# Refining a nanobody against a PaaI family thioesterase

A leucine lies exposed on a strand of the target, a PaaI family thioesterase from a Nitrospinota bacterium, offering a hydrophobic side chain in a site rich in glutamates. Facing it is the binder, a 115-residue nanobody. All structures and binding outcomes here come from computed models of the complex, not from measurements.

Target sequence: MSRSWTREEVERVFQARWQGNFNDLLGFEVLEAAEGFARVAMPVEPRLHQPFGIVHGGALASLADTVGGVGSFVSHPVGTELVTVEMKINFVRPVKEGTLVGEAKALHLGRKTSVWEIRILDDAERLICFASATYMVIKEA

Starting nanobody: QVQLVESGGALVQPGGSLRLSCAASGFTISDALVRWYRQAPGKEREWVAGMSAAGNRTSYEDSVKGRFTISRDDARNTVYLQMNSLKPEDTAVYYCNVQTGNKYWGQGTQVTVSS

In silico complex, binder last:
Amino acid sequence: MSRSWTREEVERVFQARWQGNFNDLLGFEVLEAAEGFARVAMPVEPRLHQPFGIVHGGALASLADTVGGVGSFVSHPVGTELVTVEMKINFVRPVKEGTLVGEAKALHLGRKTSVWEIRILDDAERLICFASATYMVIKEA
Amino acid sequence: QVQLVESGGALVQPGGSLRLSCAASGFTISDALVRWYRQAPGKEREWVAGMSAAGNRTSYEDSVKGRFTISRDDARNTVYLQMNSLKPEDTAVYYCNVQTGNKYWGQGTQVTVSS
């Protein structure tokens, strides 16, 4: 595992740039970012619930996409532009409160594409979602 | 070295209050996800309360909402759990957990609620 980004790098590159955007609206907080690995937290609030009182699948999917995106971003030179090409997600367990943590681990880090395994865990470390995602470089640094 | 130390656990009567502390050394808690857990004898450890890394969002397990309050003092590098209106079912060892890149656990502090 390579160098983890510092809190200052994470704040400058992710948290500050997220202000006012969708990631900020969902309350995402980057906990760790390194080549091949990322963790992002999502504190659960009522606005993230679907009508029956559990966390909306779309919020979970957004967390999964974001944590894979963070991992992919830091696994390339700064200035690389990336897009999500594909994501599949399985919703394994409902959750209604607490803080969810998405963890992304690279399965493949190619020059043009990367493939990621993503797990979302609740406060008891139970698996809430499992996902895979593919990200593609659209502009090299 | 990294260390988390809980304190403040005691024997109290039902309806009483306690304030638990969790002091961190060897790292800074100001950008960390902070949680409290508890474990009663013979039971699995359960989540009680959490605070976002930014410190601006809190959440609580249903049975403690309105009675427990998580807080953080960045200057003292310490997390707190204020527990009011304590009940016998709150009897447990309480653990703080701090997550940055890694997860860190304290050794726990015993809370006993009994007449």
């Amino acid at each position: 595992m390579s160098r983890s980004w510092t809190r200052e790098e994470v704040e400058r590159v992710f948290q500050a740039r997220w202000q006012g955007n969708f990631n900020d609206l969902l309350g995402f907080e980057v906990l760790e970012a390194a080549e091949g690995f990322a963790r992002v937290a999502m504190p659960v609030e009522p606005r993230l619930h679907q009508p029956f009182g559990i966390v909306h699948g779309g919020a979970l999917a957004s967390l999964a996409d974001t944590v894979g995106g963070v991992g992919s971003f830091v696994s390339h030179p700064v200035g690389t532009e990336l897009v999500t090409v594909e994501m599949k997600i399985n919703f394994v367990r409902p959750v209604k409160e607490g803080t969810l943590v998405g963890e992304a681990k690279a399965l493949h880090l190619g020059r043009k594409t990367s493939v990621w395994e993503i797990r979302i865990l609740d406060d008891a470390e139970r698996l809430i979602c499992f996902a895979s995602a593919t990200y593609m470089v659209i502009k090299e640094a | 070295q990294v260390q988390l130390v809980e304190s403040g656990g005691a024997l109290v009567q039902p309806g009483g209050s306690l304030r638990l502390s969790c002091a961190a050394s060897g790292f800074t808690i100001s950008d960390a996800l902070v949680r409290w857990y508890r474990q009663a004898p013979g039971k699995e450890r359960e989540w009680v309360a959490g605070m976002s890394a930014a410190g601006n969002r809190t959440s609580y397990e249903d049975s403690v909402k309105g009675r427990f309050t998580i807080s953080r003092d960045d200057a003292r590098n310490t997390v707190y759990l204020q527990m009011n209106s304590l009940k016998p079912e709150d009897t447990a060892v309480y653990y703080c957990n701090v997550q940055t890149g890694n997860k860190y656990w304290g050794q726990g502090t015993q809370v006993t609620v009994s007449s």

Numbering runs sequentially along each chain and follows no antibody scheme.

## Trial 1: Ala53Asn

The binder's Ala53, in CDR2, hydrogen-bonds through its backbone to target Glu29. Introduced into the starting design, Ala53Asn is predicted to impair binding.

The variant has no reliable modelled pose. A backbone bond needs no polar side chain, so asparagine may add a desolvation cost with little return. Alanine stays.

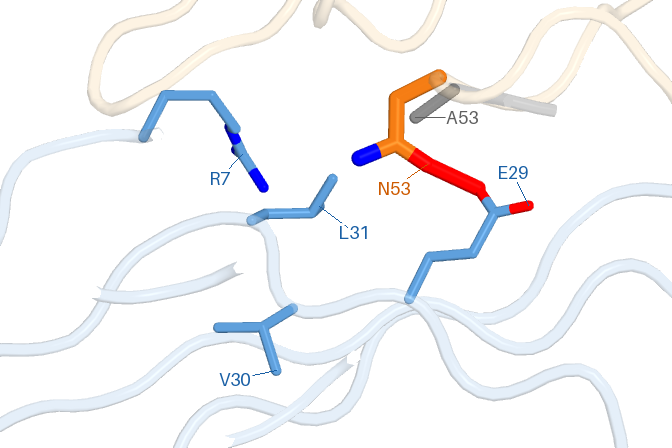
Ala53Asn, with the old side chain in gray, the new one in orange, and target Arg7, Glu29 and Leu31 in blue. The close-ups each come from a single predicted structure, whose polar contacts are dashed; the description keeps to bonds found in a majority of the models.

## Trial 2: Arg57His

Arg57, in the binder's CDR2, rests against target Pro43 and Glu45 and forms a salt bridge with the latter, but lies near the target's positive Arg47. With Arg57His, the nanobody is expected to grip about as well as before.

Histidine keeps the packing and hydrogen-bonds to the backbone of target Val44. That bond and reduced charge repulsion may offset the lost salt bridge. The mutation is not carried forward.

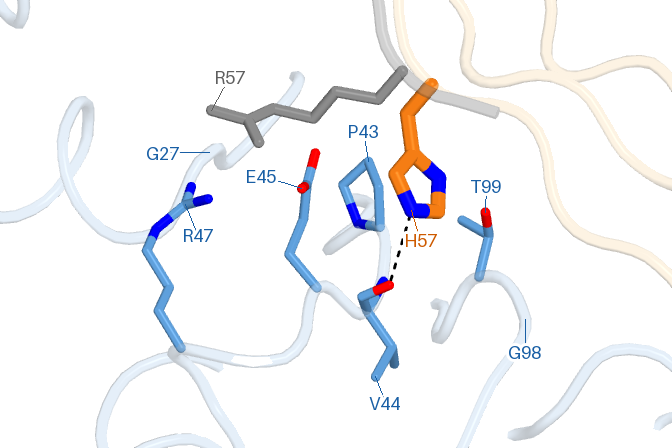
Arg57His beside target Pro43, Val44, Glu45 and Arg47.

## Trial 3: Leu33Val

Leu33, in the binder's CDR1, sits against the target's exposed Leu31 and its Thr99. The Leu33Val variant's modelled engagement with the target likely fades.

No dependable complex emerges. Valine is hydrophobic but shorter, and may fail to reach across the same gap, so leucine is retained.

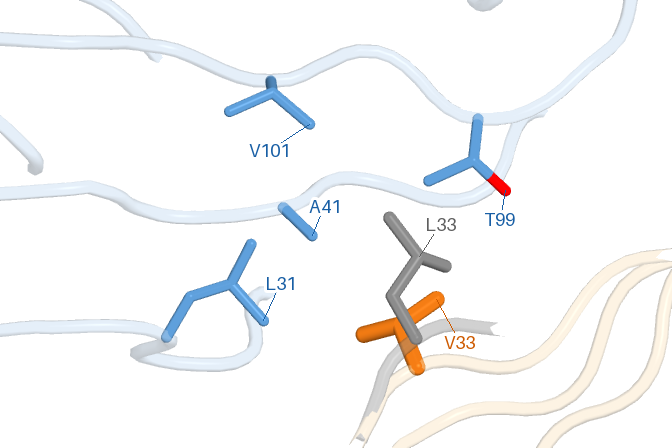
Leu33Val facing target Leu31, Ala41, Thr99 and Val101.

## Trial 4: Leu33Tyr

Leu33Tyr places an aromatic ring where the binder's leucine meets target Leu31 and Thr99. Predicted binding suffers.

The variant's placement is uncertain, but a long, rigid side chain with a polar tip may fit this patch poorly. The starting design remains the best so far.

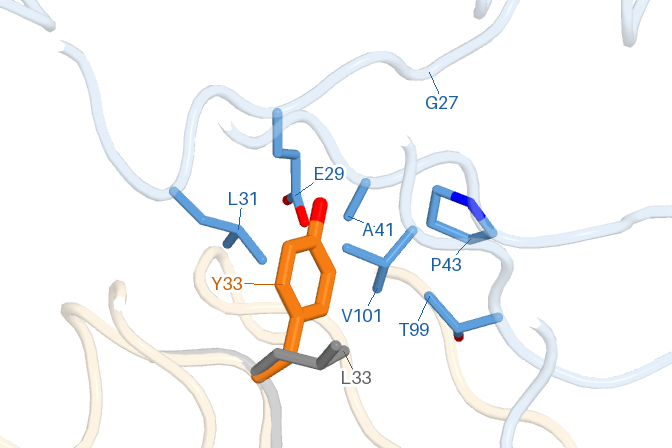
Leu33Tyr laid onto the earlier pose, near target Leu31, Ala41, Pro43 and Thr99.

## Trial 5: Ser52Thr

Ser52Thr adds a methyl group to a CDR2 serine that only grazes target Glu29 and Pro43. The variant's computed affinity declines relative to the best design so far.

There is no trustworthy pose, and serine's faint contacts do not explain the loss. Branching next to the backbone might disturb the loop. Serine stays.

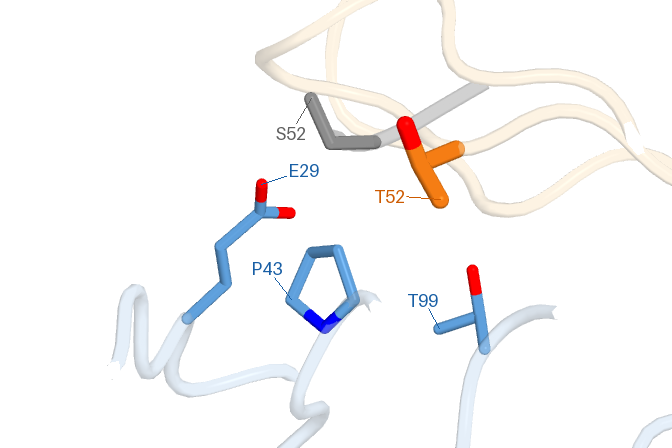
Ser52Thr with target Glu29, Pro43 and Thr99.

## Trial 6: Arg35Trp

The binder's Arg35, in CDR1, lies against target Asp123 and forms a salt bridge with it. Swapped into the best design so far, Arg35Trp weakens predicted binding.

The model cannot place this variant with confidence. Tryptophan removes a positive charge beside an acidic loop and adds a broad ring, and either could be responsible. Arginine is kept.

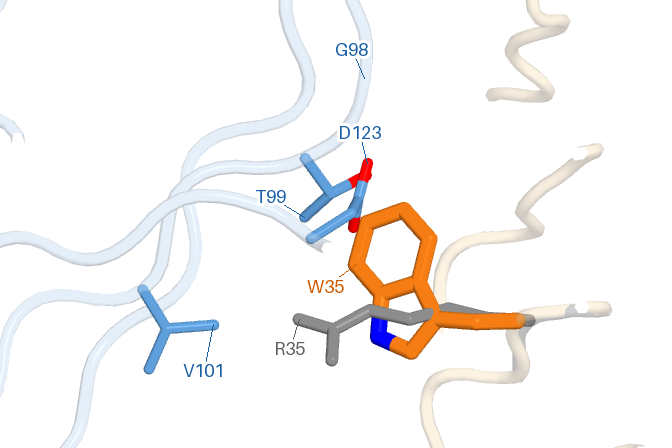
Arg35Trp overlaid on the earlier pose, with target Gly98, Thr99, Val101 and Asp123.

## Trial 7: Asp31Asn, Arg57Phe and Lys103Tyr

Each mutation replaces a binder residue that makes a salt bridge: Asp31 in CDR1 with target Arg7, Arg57 with target Glu45, and Lys103 in CDR3 with target Glu125. With all three, the nanobody is predicted to grip worse.

Its new contacts cannot be read reliably. Losing several charge pairs at once is a plausible cause, although no single mutation can be blamed. None is kept.

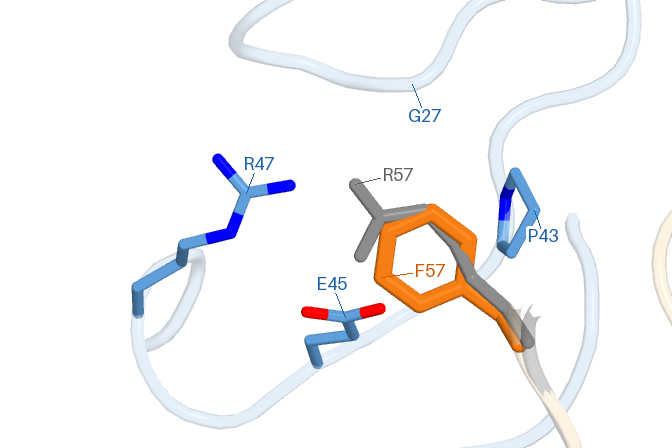
Arg57Phe laid onto the earlier pose, near target Pro43, Glu45 and Arg47.

## Trial 8: Arg57Asn

Arg57Asn puts a short, neutral amide in place of the binder arginine that touches target Pro43 and Glu45. Modelled engagement likely remains steady.

Asparagine keeps only the packing against target Pro43. Together with the histidine result, this suggests that the salt bridge brings little net benefit, perhaps because target Arg47 is so close. The starting design still stands.

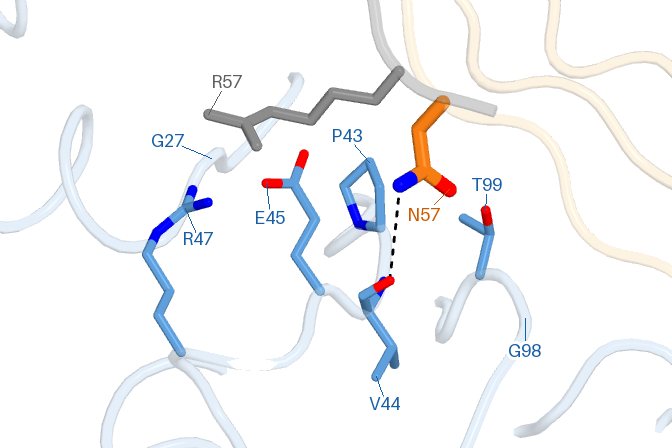
Arg57Asn alongside target Pro43, Glu45, Arg47 and Gly98.

## Trial 9: Arg57Val, Gln99Arg and Thr100Gly

Arg57Val replaces the same arginine beside target Pro43 and Glu45. In the binder's CDR3, Gln99Arg changes a residue resting on target Leu31, and Thr100Gly one that just brushes it. Under this combination, computed binding suffers.

No convincing pose is found. An arginine at binder position 99 might be repelled by nearby target Arg39, but the trial cannot separate the three effects. The set is dropped.

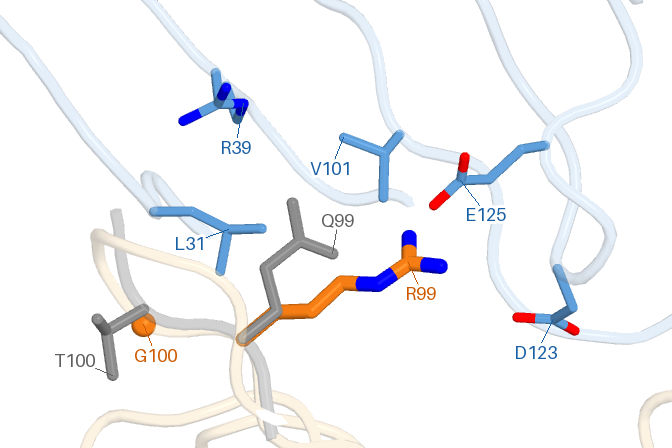
Gln99Arg and Thr100Gly overlaid on the earlier pose, with target Leu31, Arg39 and Val101.

## Trial 10: Leu33Lys

Leu33Lys brings a positive charge to the binder's contact with target Leu31 and Thr99. Predicted affinity falls below that of the best design so far.

The pose is again unresolved, though burying a charge in a largely nonpolar patch is probably costly. Smaller, aromatic and charged replacements have all fared worse, suggesting that both leucine's shape and its hydrophobicity matter. Leucine stays.

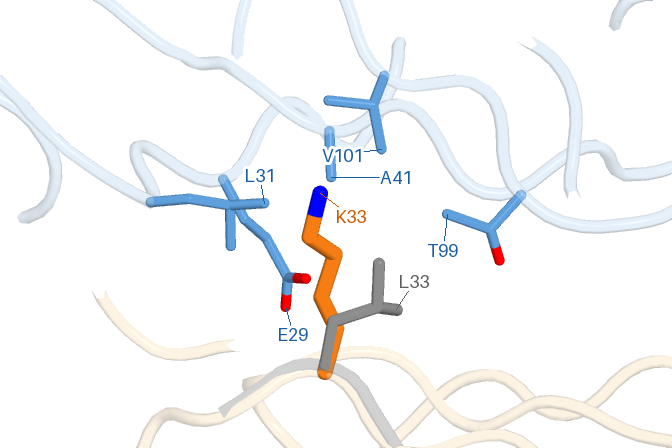
Leu33Lys laid onto the earlier pose, facing target Glu29, Leu31 and Thr99.

## Trial 11: Ala54Lys

The backbone of the binder's Ala54, in CDR2, hydrogen-bonds to target Glu29. Added to the best design so far, Ala54Lys boosts predicted binding.

Lysine preserves that bond and also packs against the glutamate. Its charge may suit the acidic surroundings, although it forms no salt bridge. Elsewhere, binder Arg57 trades its salt bridge for a hydrogen bond to the backbone of target Val44, while binder Asp31 and Trp47 lose their packing against target Arg7 and Glu97, respectively. Ala54Lys is carried forward.

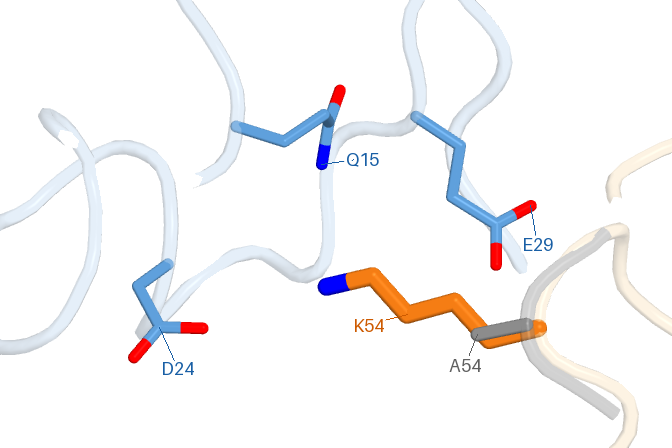
Ala54Lys near target Gln15, Asp24 and Glu29.

## Trial 12: Ser52Asn

In the design carrying Lys54, the binder's Ser52 leans on target Pro43. With Ser52Asn, the expected grip is about the same.

Asparagine touches target Pro43 and Glu29 and hydrogen-bonds to the glutamate. The bond may only repay the cost of stripping water from both partners. Unlike threonine, asparagine does not branch next to the backbone, which could explain why it is tolerated. Serine is retained.

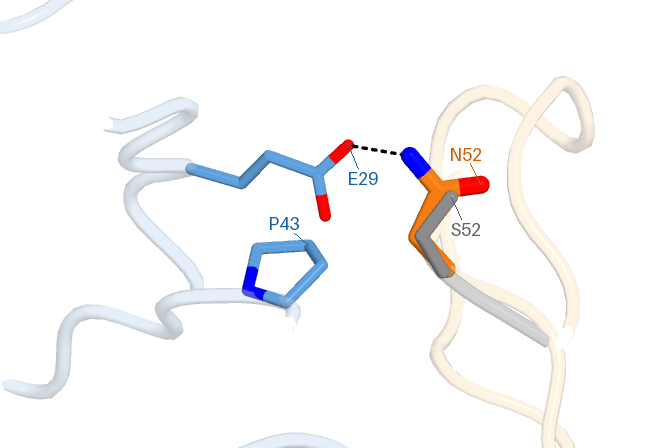
Ser52Asn with target Glu29 and Pro43.

## Trial 13: Ala53Val, Arg57Val and Gln99Leu

The binder's Ala53 now both touches target Glu29 and bonds to it through the backbone. Binder Arg57 contacts target Pro43, Val44 and Glu45, and binder Gln99 rests on target Leu31. With Ala53Val, Arg57Val and Gln99Leu together, modelled engagement likely intensifies, and by a large margin.

Val53 packs against target Glu29 without the backbone bond, Val57 covers target Pro43 and Gly98, and Leu99 spans target Leu31, Arg39 and Val101. Binder Asn56 and Ser59 gain hydrogen bonds to target Glu45 and Asp123, respectively. Binder Asp31 regains its packing against target Arg7, while binder Lys54 loses its hold on target Glu29.

Better nonpolar packing probably contributes, but the credit belongs to the set. Arg57Val also appeared in trial 9, with different partners and the opposite result. All three mutations are carried forward.

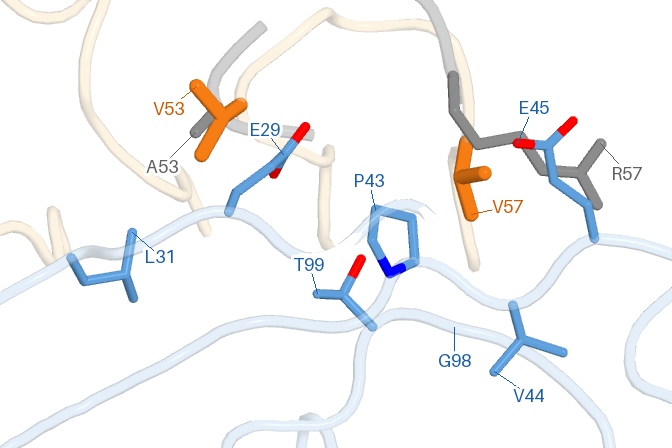
Arg57Val and Ala53Val with target Glu29, Pro43, Glu45 and Gly98.

## Trial 14: Val53Thr, Val57Lys and Gly101Lys

Val53Thr alters the binder's contact with target Glu29, and Val57Lys its contact with target Pro43 and Gly98. Gly101Lys adds a side chain where CDR3 skims target Leu31, Glu32 and Arg39. Predicted binding suffers.

Thr53 keeps its packing and restores a backbone bond to target Glu29, while Lys101 reaches target Ser4 and Glu32. Lys57 forms a salt bridge with target Glu45 but approaches target Arg47. Among other shifts, binder Asn56 loses its bond to target Glu45. Desolvation and repulsion may outweigh the new polar contacts, though no mutation is tested alone. The trial 13 design is kept.

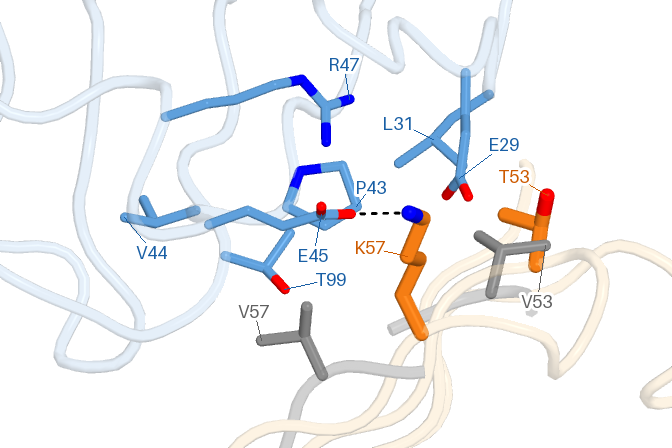
Val57Lys and Val53Thr with target Glu29, Pro43, Glu45 and Arg47.

## Trial 15: Thr100Gly

Thr100Gly removes a CDR3 side chain at a position in only glancing contact with target Leu31, Glu32 and Arg39. Computed affinity improves over the best design so far.

The backbone of Gly100 now hydrogen-bonds to target Arg39, and binder Gly101 makes a backbone-to-backbone bond with target Leu31, although binder Leu99 stops packing against that leucine. Glycine's flexibility probably lets the loop settle against the strand. The mutation is kept, and its earlier appearance in trial 9 shows that a losing combination can contain a change that helps in another setting.

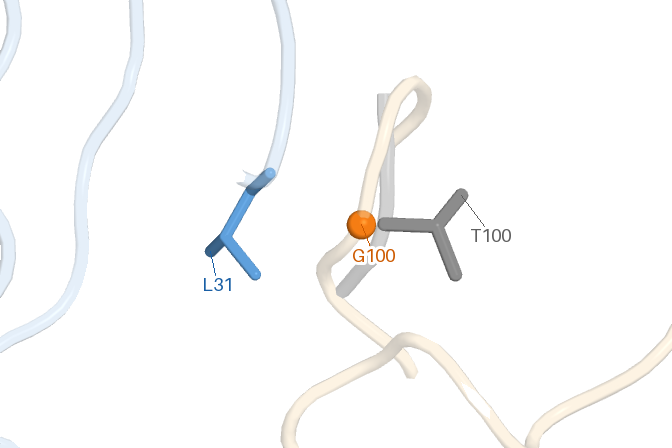
Thr100Gly beside target Leu31.

## What this target wants from a binder

The best design overall carries Ala53Val, Ala54Lys, Arg57Val, Gln99Leu and Thr100Gly. It is predicted to bind far better than the starting nanobody, with a confidently modelled interface.

Final nanobody: QVQLVESGGALVQPGGSLRLSCAASGFTISDALVRWYRQAPGKEREWVAGMSVKGNVTSYEDSVKGRFTISRDDARNTVYLQMNSLKPEDTAVYYCNVLGGNKYWGQGTQVTVSS

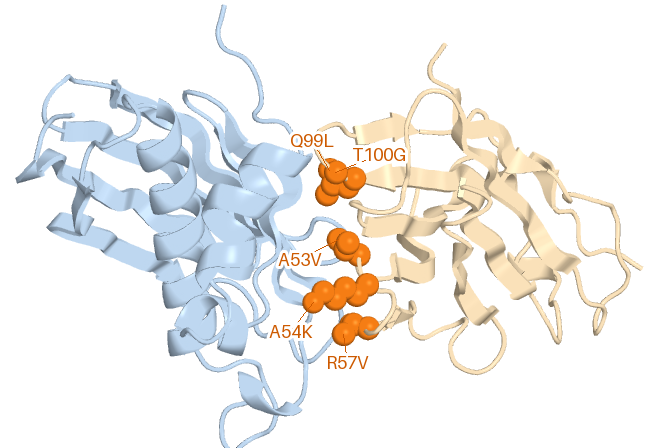
The whole final complex, with the target in pale blue, the binder in pale orange and the side chains that differ from the start as orange spheres.

The predictions favor aliphatic side chains across the middle of the site: binder Leu33 on target Leu31 and Thr99, binder Leu99 on target Arg39 and Val101, binder Val53 on target Glu29, and binder Val57 on target Pro43 and Gly98. The last three are supported as a group. They also favor glycines at binder positions 100 and 101, whose backbones bond to the target, and lysine at 54, although its initial contacts do not persist.

Around this centre, the models retain complementary charges, with binder Asp31 paired to target Arg7, binder Arg35 and Lys103 to target Glu125, and binder Lys65 to target Glu97. The binder's Tyr37, Trp47 and Ser59 hold target Asp123, and its Asn56 bonds to target Glu45.

On the binder, the predictions argue against valine, tyrosine or lysine at 33, tryptophan at 35, threonine at 52 and asparagine at 53. More tentatively, they discourage removing several salt bridges together or adding positive charge at 99 or 101, near target Arg39. A positive charge at binder position 57 shows no predicted advantage.